# Mutating a nanobody against an Smr domain-containing protein

The starting design is a nanobody that sits against the N-terminal helix of its target, an Smr domain-containing protein from Candidatus Uhrbacteria. All structures and binding outcomes here are computed, not measured.

Target: MEEDTSVLLWAAEEGDVPILDLHGMRGVEARHVLESFLHHHYLQGERVVRIVHGRGDGILRQEVHHLLSHIHFVDQFQDATHPALVGAVTVALFYSSQSK

Starting nanobody: QVQLQESGGGLVMTGGSLRLSCAVSGRTSSIAGVAWFRQAPGKEREFVSGMGWRSGFTYSADSVKDRFTISRDKTKNTVYLQMNSLKPEDTAVYYCAARAGRRSGGTPTGRLDVYWGQGTQVTVSS

A model of the two together, with the target as the first chain:
Amino acid sequence: MEEDTSVLLWAAEEGDVPILDLHGMRGVEARHVLESFLHHHYLQGERVVRIVHGRGDGILRQEVHHLLSHIHFVDQFQDATHPALVGAVTVALFYSSQSK
Amino acid sequence: QVQLQESGGGLVMTGGSLRLSCAVSGRTSSIAGVAWFRQAPGKEREFVSGMGWRSGFTYSADSVKDRFTISRDKTKNTVYLQMNSLKPEDTAVYYCAARAGRRSGGTPTGRLDVYWGQGTQVTVSS
Repeated sequence: MEEDTSVLLWAAEEGDVPILDLHGMRGVEARHVLESFLHHHYLQGERVVRIVHGRGDGILRQEVHHLLSHIHFVDQFQDATHPALVGAVTVALFYSSQSK
Repeated sequence: QVQLQESGGGLVMTGGSLRLSCAVSGRTSSIAGVAWFRQAPGKEREFVSGMGWRSGFTYSADSVKDRFTISRDKTKNTVYLQMNSLKPEDTAVYYCAARAGRRSGGTPTGRLDVYWGQGTQVTVSS
């Protein structure tokens, strides 16, 4: 793992980063809210975000991962590894978007 | 494996400056990154500023990025946190932490262990 990516992932799981809570939402609603959230924070120059989808049956998690895999400014994403977040949270890293 | 020891905490007036030090020892070649965290009374521990061990890449929380600077002295394996324009809300115990690879040596899993220092108190008075 690249050192830079490791620092960003550490900040994503442990820091004060933008959070979107989607648990309890249905697929279409969740996709729209997630897309808006991702574009907004990417344009604001954020590097990392945290997405709460809940543990449930995994359907919302799969929807989140599917959308993230199709957004070109998302560098990578993964399930959170922190014990308090495992199964309920995905973290995403953006490519650097802005000068300044 | 990796040991960290913070120093430099203390009492400082609002608007003042303080530099924290973190002495890092042990298997430092396995370190991927270091970071400062802080925990105020009754609050969760929060990420403050981190850096890549060899790369020098830094990332700081928005609330401190204009005032705090993380740096490293490679010759002494010491990590610093320069804190300027201190505010009462910066009052906390500050911890140095390192993420380091496992000693199994041959298998990169993307998983790292985290090692923590004992903490140093910073108190910012008005």

Numbering runs sequentially along each chain, not by an antibody scheme. The nanobody's Ala35, Phe37, Ala97, Arg99 and Val114 surround the target's Trp10. In CDR2, residues 53 to 55 hydrogen-bond to the target's Glu3, while Phe57 and Tyr59 lie along the helix. Each variant is built on and compared with the current lead, initially this design.

## Phe57→Leu

Phe57→Leu makes the nanobody far less likely to bind, by the model. The CDR2 phenylalanine rests on the target's Asp4, Val7 and Leu8, and with leucine no reliable pose emerges. A smaller, branched side chain probably cannot cover that patch as a flat ring does.

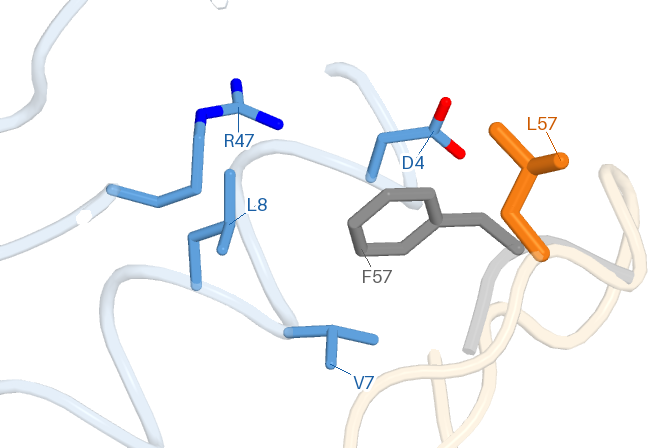
Phe57→Leu overlaid on the earlier pose, with the old side chain gray, the new one orange, and target Asp4, Val7, Leu8 and Arg47 blue. Only one of the repeated predictions is pictured each time, with dashes for its possible hydrogen bonds; the discussion ignores those that don't recur across predictions.

## Tyr59→Trp

With Tyr59→Trp, the predicted chance of binding drops sharply. Tyrosine at this CDR2 position lies against the target's Leu8 and Ala11, whereas the tryptophan variant cannot be placed with confidence. The larger ring may not fit there.

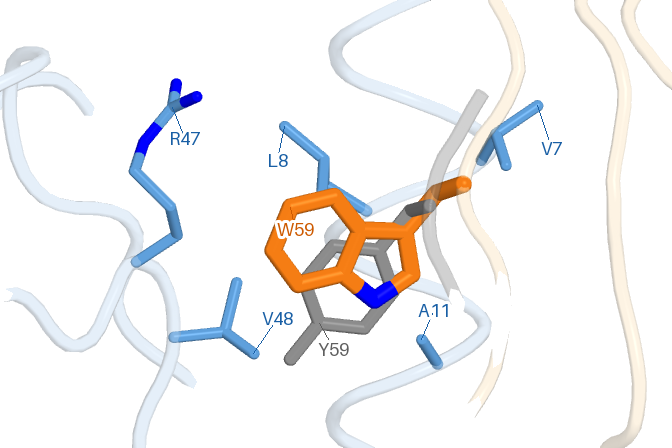
Tyr59→Trp beside target Leu8, Ala11 and Arg47.

## Arg54→Pro + Arg99→Phe

Arg54→Pro + Arg99→Phe is much less likely to bind, by the model. Arg54 in CDR2 offers the target's Glu3 a salt bridge and a backbone hydrogen bond, and Arg99 in CDR3 leans on the target's Trp10. The variant has no dependable pose. Proline lacks both the charge and a backbone NH, but either mutation could be responsible.

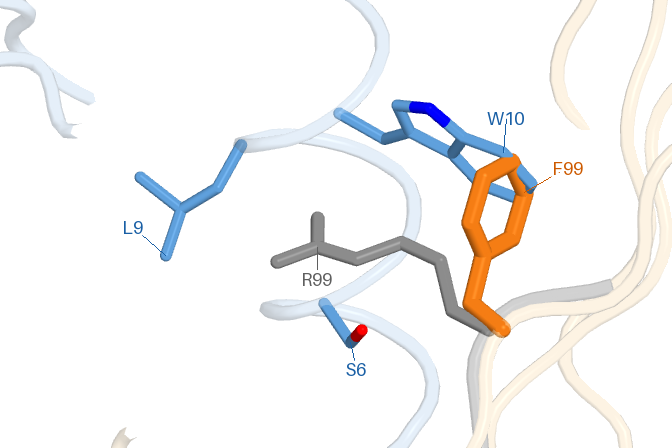
Arg99→Phe overlaid on the earlier pose, near target Ser6, Leu9 and Trp10.

## Ala35→Leu

The model rates Ala35→Leu far less likely to bind. This CDR1 alanine directly touches the target's Trp10, and leucine leaves the complex without a convincing arrangement. The extra bulk probably occupies space the indole needs.

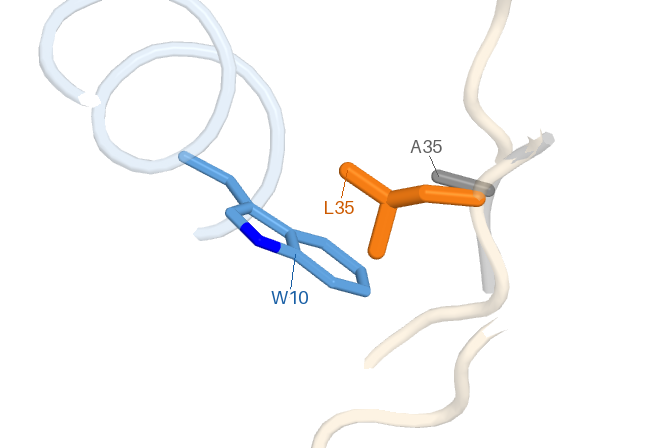
Ala35→Leu overlaid on the earlier pose, next to target Trp10.

## Tyr59→Leu + Ala98→Leu

For Tyr59→Leu + Ala98→Leu, modelled binding becomes much less likely. The pair removes the ring lying on the target's Leu8 and Ala11 and enlarges a CDR3 residue that only grazes the target's Trp10. No trustworthy pose results, and the two effects cannot be separated.

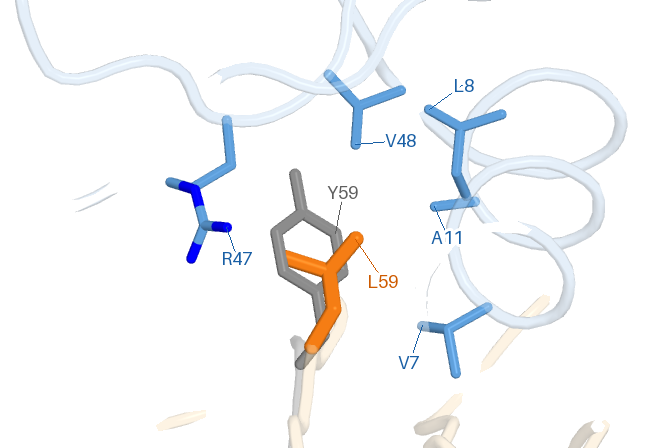
Tyr59→Leu beside target Leu8, Ala11 and Arg47.

## Arg111→Asp

Arg111→Asp is more likely to bind, by the model, and becomes the current lead. Neither residue at this CDR3 position keeps a steady contact with the target, so contacts do not explain the gain. An effect on loop shape or overall charge is possible.

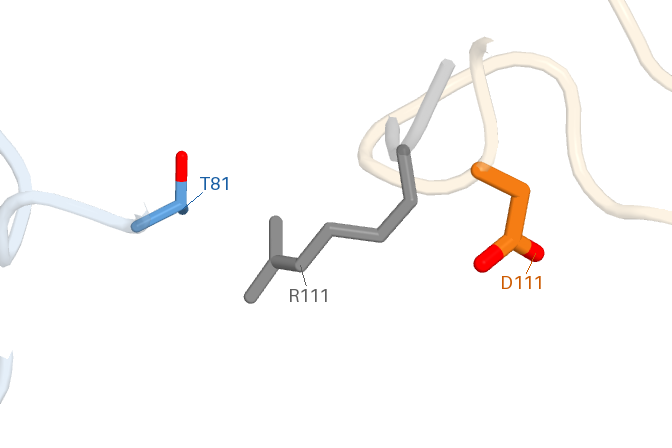
Arg111→Asp with target Thr81.

## Ala32→Arg + Gly33→Ser

Ala32→Arg + Gly33→Ser raises the predicted likelihood of binding, and both mutations are carried forward. The original CDR1 residues only brush the target's Glu3 and Trp10, respectively. Now Arg32 lies against that glutamate, and Ser33 hydrogen-bonds to the target's Ser6.

The nanobody's Leu112 also reaches the target's Met1, while its Arg54 stops packing against Glu3. A positive charge and a small hydroxyl plausibly suit this acidic, polar end of the helix, though neither can be credited alone.

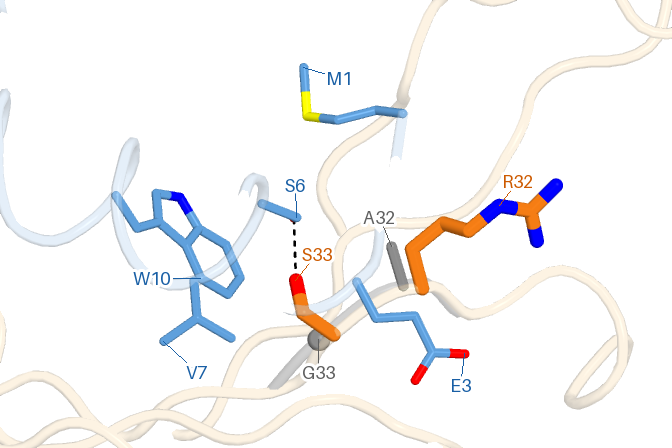
Ala32→Arg + Gly33→Ser near target Met1, Glu3, Ser6 and Trp10.

## Ser55→Lys

Ser55→Lys is less likely to bind than the current lead, by the model. Lysine keeps the backbone hydrogen bond to the target's Glu3 and rests against that residue, but serine's bond to the target's Asp4 disappears. The nanobody's Arg32 also comes off Glu3. Even among acidic neighbors, a positive charge apparently does not make up for the hydroxyl.

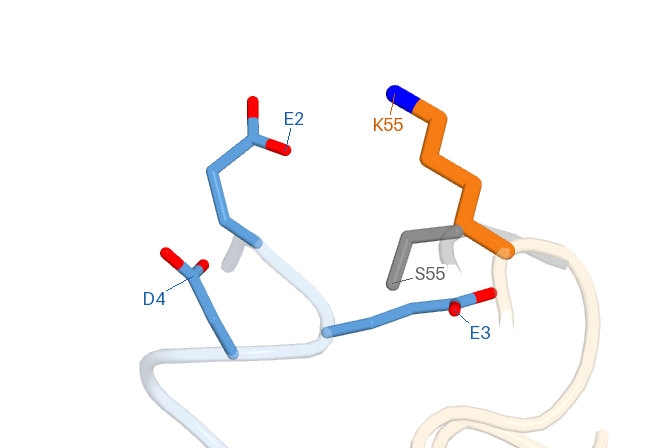
Ser55→Lys beside target Glu2, Glu3 and Asp4.

## Ser29→Phe + Ser104→Asp

Ser29→Phe + Ser104→Asp leaves the modelled chance of binding about the same, so the lead stays. Neither position, in CDR1 and CDR3 respectively, holds a lasting target contact before or after.

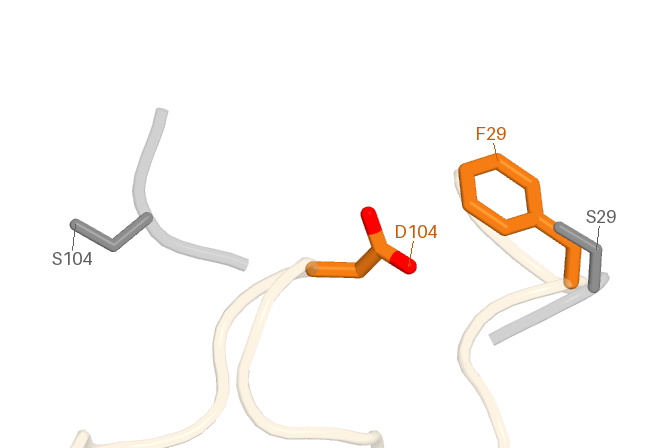
Ser29→Phe + Ser104→Asp, with no target residue close enough to draw.

## Arg32→Pro + Ala98→Ser

The model finds Arg32→Pro + Ala98→Ser about as likely to bind as the current lead, and it is not kept. Proline touches the target's Glu3, as arginine does, and also its Ser6. Position 98 still only skims the target's Trp10. The nanobody's Ser55 adds packing and a hydrogen bond to Glu3. This suggests the charge at 32 is dispensable, at least in this pairing.

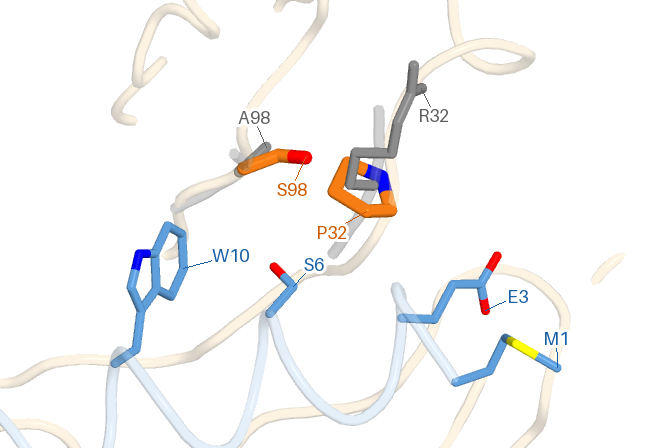
Arg32→Pro + Ala98→Ser near target Met1, Glu3, Ser6 and Trp10.

## Ser55→Ala

After Ser55→Ala, the nanobody is far less likely to bind, by the model. The backbone bond to the target's Glu3 survives, but the bond to its Asp4 goes, as does the packing of the nanobody's Arg32 on Glu3. Alanine is serine without the hydroxyl, which points to that group as the useful part.

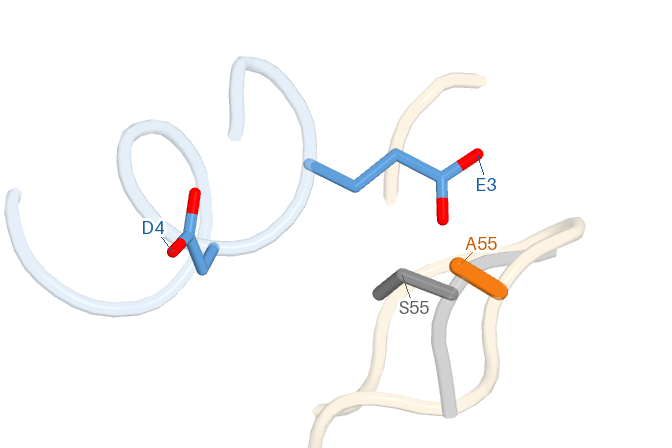
Ser55→Ala beside target Glu3 and Asp4.

## Leu112→Tyr

Leu112→Tyr makes little difference to the predicted likelihood of binding and is set aside. Both side chains at this CDR3 position rest on the target's Met1, so the spot seems to accept either shape. The nanobody's Arg99 gains a hydrogen bond to the target's Ser6, with no clear benefit.

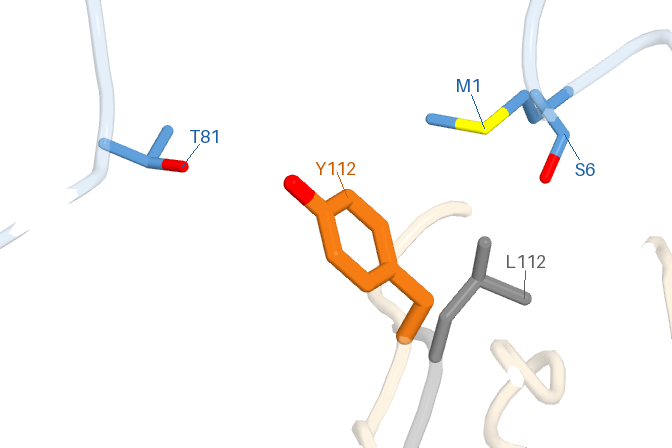
Leu112→Tyr near target Met1, Ser6 and Thr81.

## Gly50→Tyr

Binding is much less likely with Gly50→Tyr, according to the model. This CDR2 glycine makes only glancing contact with the target's Val7, and the tyrosine variant finds no credible pose. What looks like a gap to fill may be clearance for the helix.

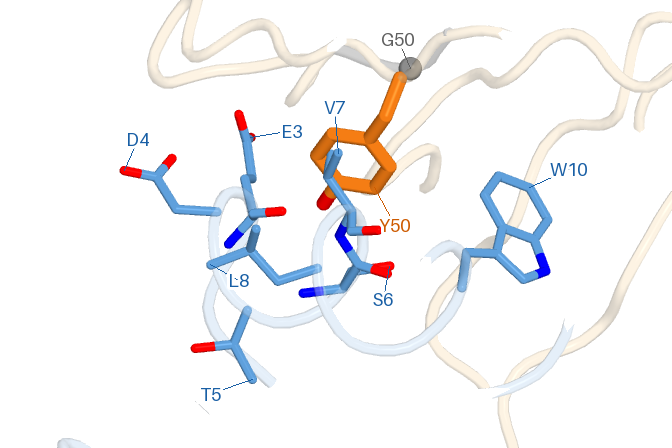
Gly50→Tyr overlaid on the earlier pose, near target Ser6, Val7, Leu8 and Trp10.

## Ala97→Ile

Ala97→Ile steeply lowers the computed chance of binding. Alanine at the base of CDR3 sits against the target's Trp10, and with isoleucine the pose becomes uncertain. As at position 35, a larger side chain probably crowds the indole.

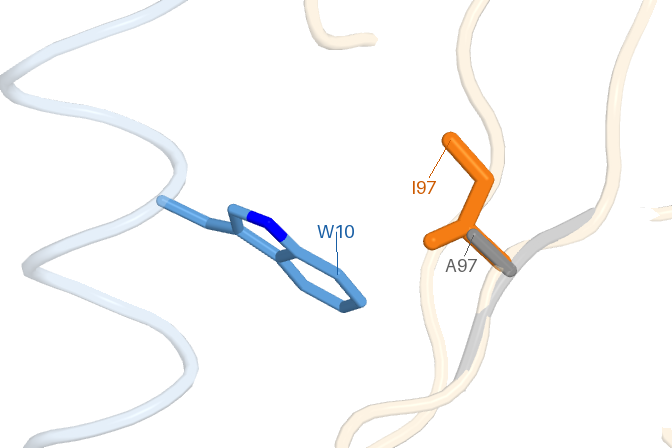
Ala97→Ile overlaid on the earlier pose, next to target Trp10.

## Ile31→Thr

With Ile31→Thr, the model considers binding more likely, and this variant takes over as the current lead. The CDR1 isoleucine just grazes the target's Glu3, and threonine has no persistent contact.

The contact gains are elsewhere. The nanobody's Ser55 trades its bond to the target's Asp4 for a hydrogen bond and packing with Glu3, and its Arg99 bonds to the target's Ser6. The smaller, polar residue may let the loops settle differently, though similar contacts appeared in earlier variants without a gain.

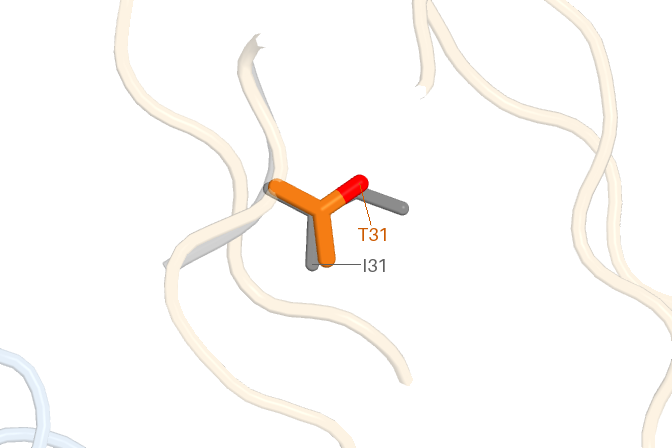
Ile31→Thr, with no target residue close enough to draw.

## Ser33→Asn + Pro108→Ile

Ser33→Asn + Pro108→Ile comes out far less likely to bind, by the model, and has no well-defined pose. In the lead, Ser33 hydrogen-bonds to the target's Ser6, while Pro108 in CDR3 has no steady contact. Asparagine may be too large, or losing proline may loosen the loop.

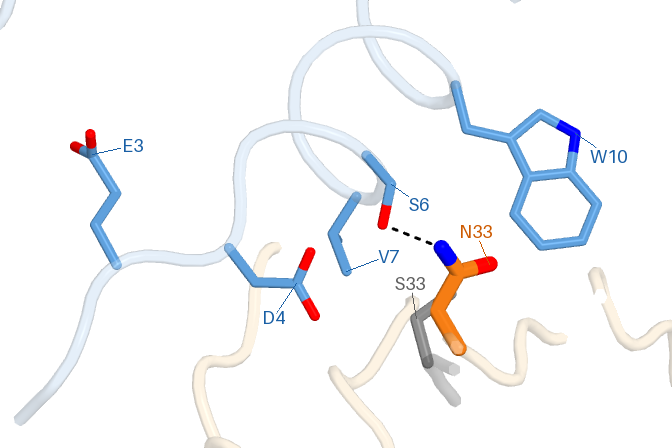
Ser33→Asn near target Glu3, Ser6, Val7 and Trp10.

## Ser55→His

By the model, Ser55→His is much less likely to bind. Histidine retains the packing and backbone bond with the target's Glu3 but loses serine's side-chain bond to it. The bond from the nanobody's Arg99 to the target's Ser6 also goes. Together with lysine and alanine, this suggests the position needs a compact hydrogen-bond donor.

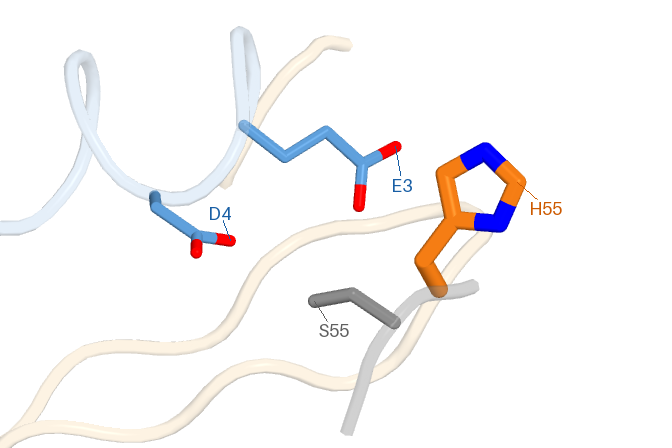
Ser55→His beside target Glu3 and Asp4.

## Ala98→Met

Ala98→Met reduces the modelled likelihood of binding. Like alanine, methionine hardly touches the target's Trp10. The nanobody's Ser55 regains its bond to the target's Asp4, but Arg32 loses its hold on the target's Met1 backbone and Glu3, and framework Phe47 comes off the target's Glu14. The added bulk may shift how the nanobody sits.

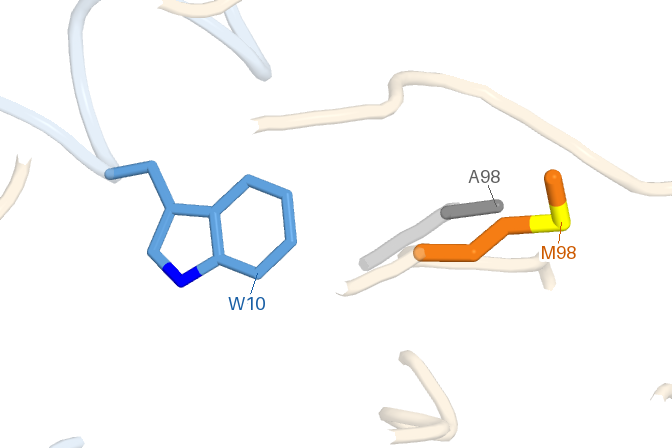
Ala98→Met near target Trp10.

## Tyr59→Trp

On the current lead, Tyr59→Trp again makes binding far less likely, by the model. Tyrosine now touches the target's Arg47 as well as Leu8 and Ala11, and tryptophan yields no reliable pose. Seeing this in two backgrounds supports a poor local fit.

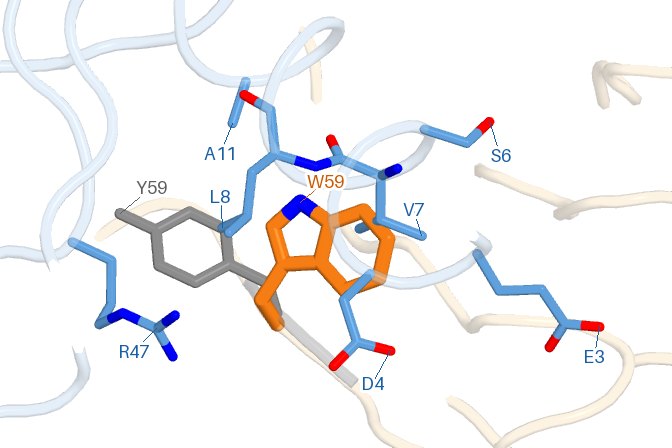
Tyr59→Trp overlaid on the earlier pose, near target Leu8, Ala11 and Arg47.

## The resulting design and what the target wants

The best design carries Ile31→Thr + Ala32→Arg + Gly33→Ser + Arg111→Asp. By the model, it is far more likely to bind than the starting nanobody, and its interface is predicted with confidence.

Final nanobody: QVQLQESGGGLVMTGGSLRLSCAVSGRTSSTRSVAWFRQAPGKEREFVSGMGWRSGFTYSADSVKDRFTISRDKTKNTVYLQMNSLKPEDTAVYYCAARAGRRSGGTPTGDLDVYWGQGTQVTVSS

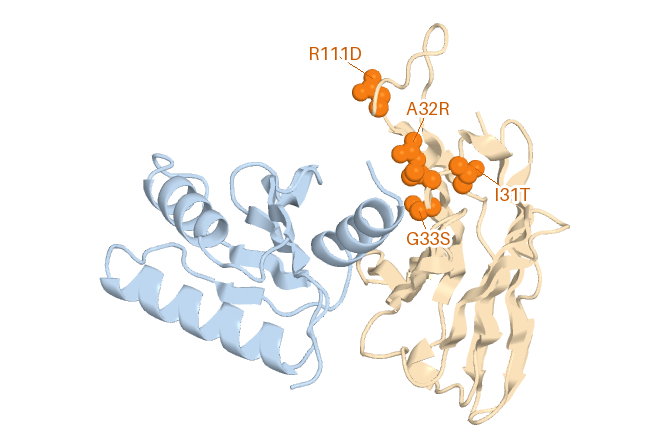
The final complex, with the target pale blue, the nanobody pale orange and side chains that differ from the start as orange spheres.

The predictions favor leaving room for the target's Trp10. Keep the nanobody's Ala35 and Ala97 small, with Phe37, Phe47, Arg99 and Val114 completing the enclosure. Along the target's Val7, Leu8 and Ala11, they favor the rings of Phe57 and Tyr59, with glycine at 50. Framework Arg45 adds a salt bridge to the target's Glu14, although no variant tests it.

At the helix's acidic end, the predictions favor backbone hydrogen bonds from nanobody residues 53 to 55 to the target's Glu3, and serine at 55. Ser33 and Arg99 provide polar partners for the target's Ser6. Positions 32 and 112 appear more permissive, while Thr31 and Asp111 help without steady contacts of their own.

The changes to avoid, on these predictions, are added bulk at 35, 50, 97 or 98, leucine at 57, tryptophan at 59, and loss of the hydroxyl at 55.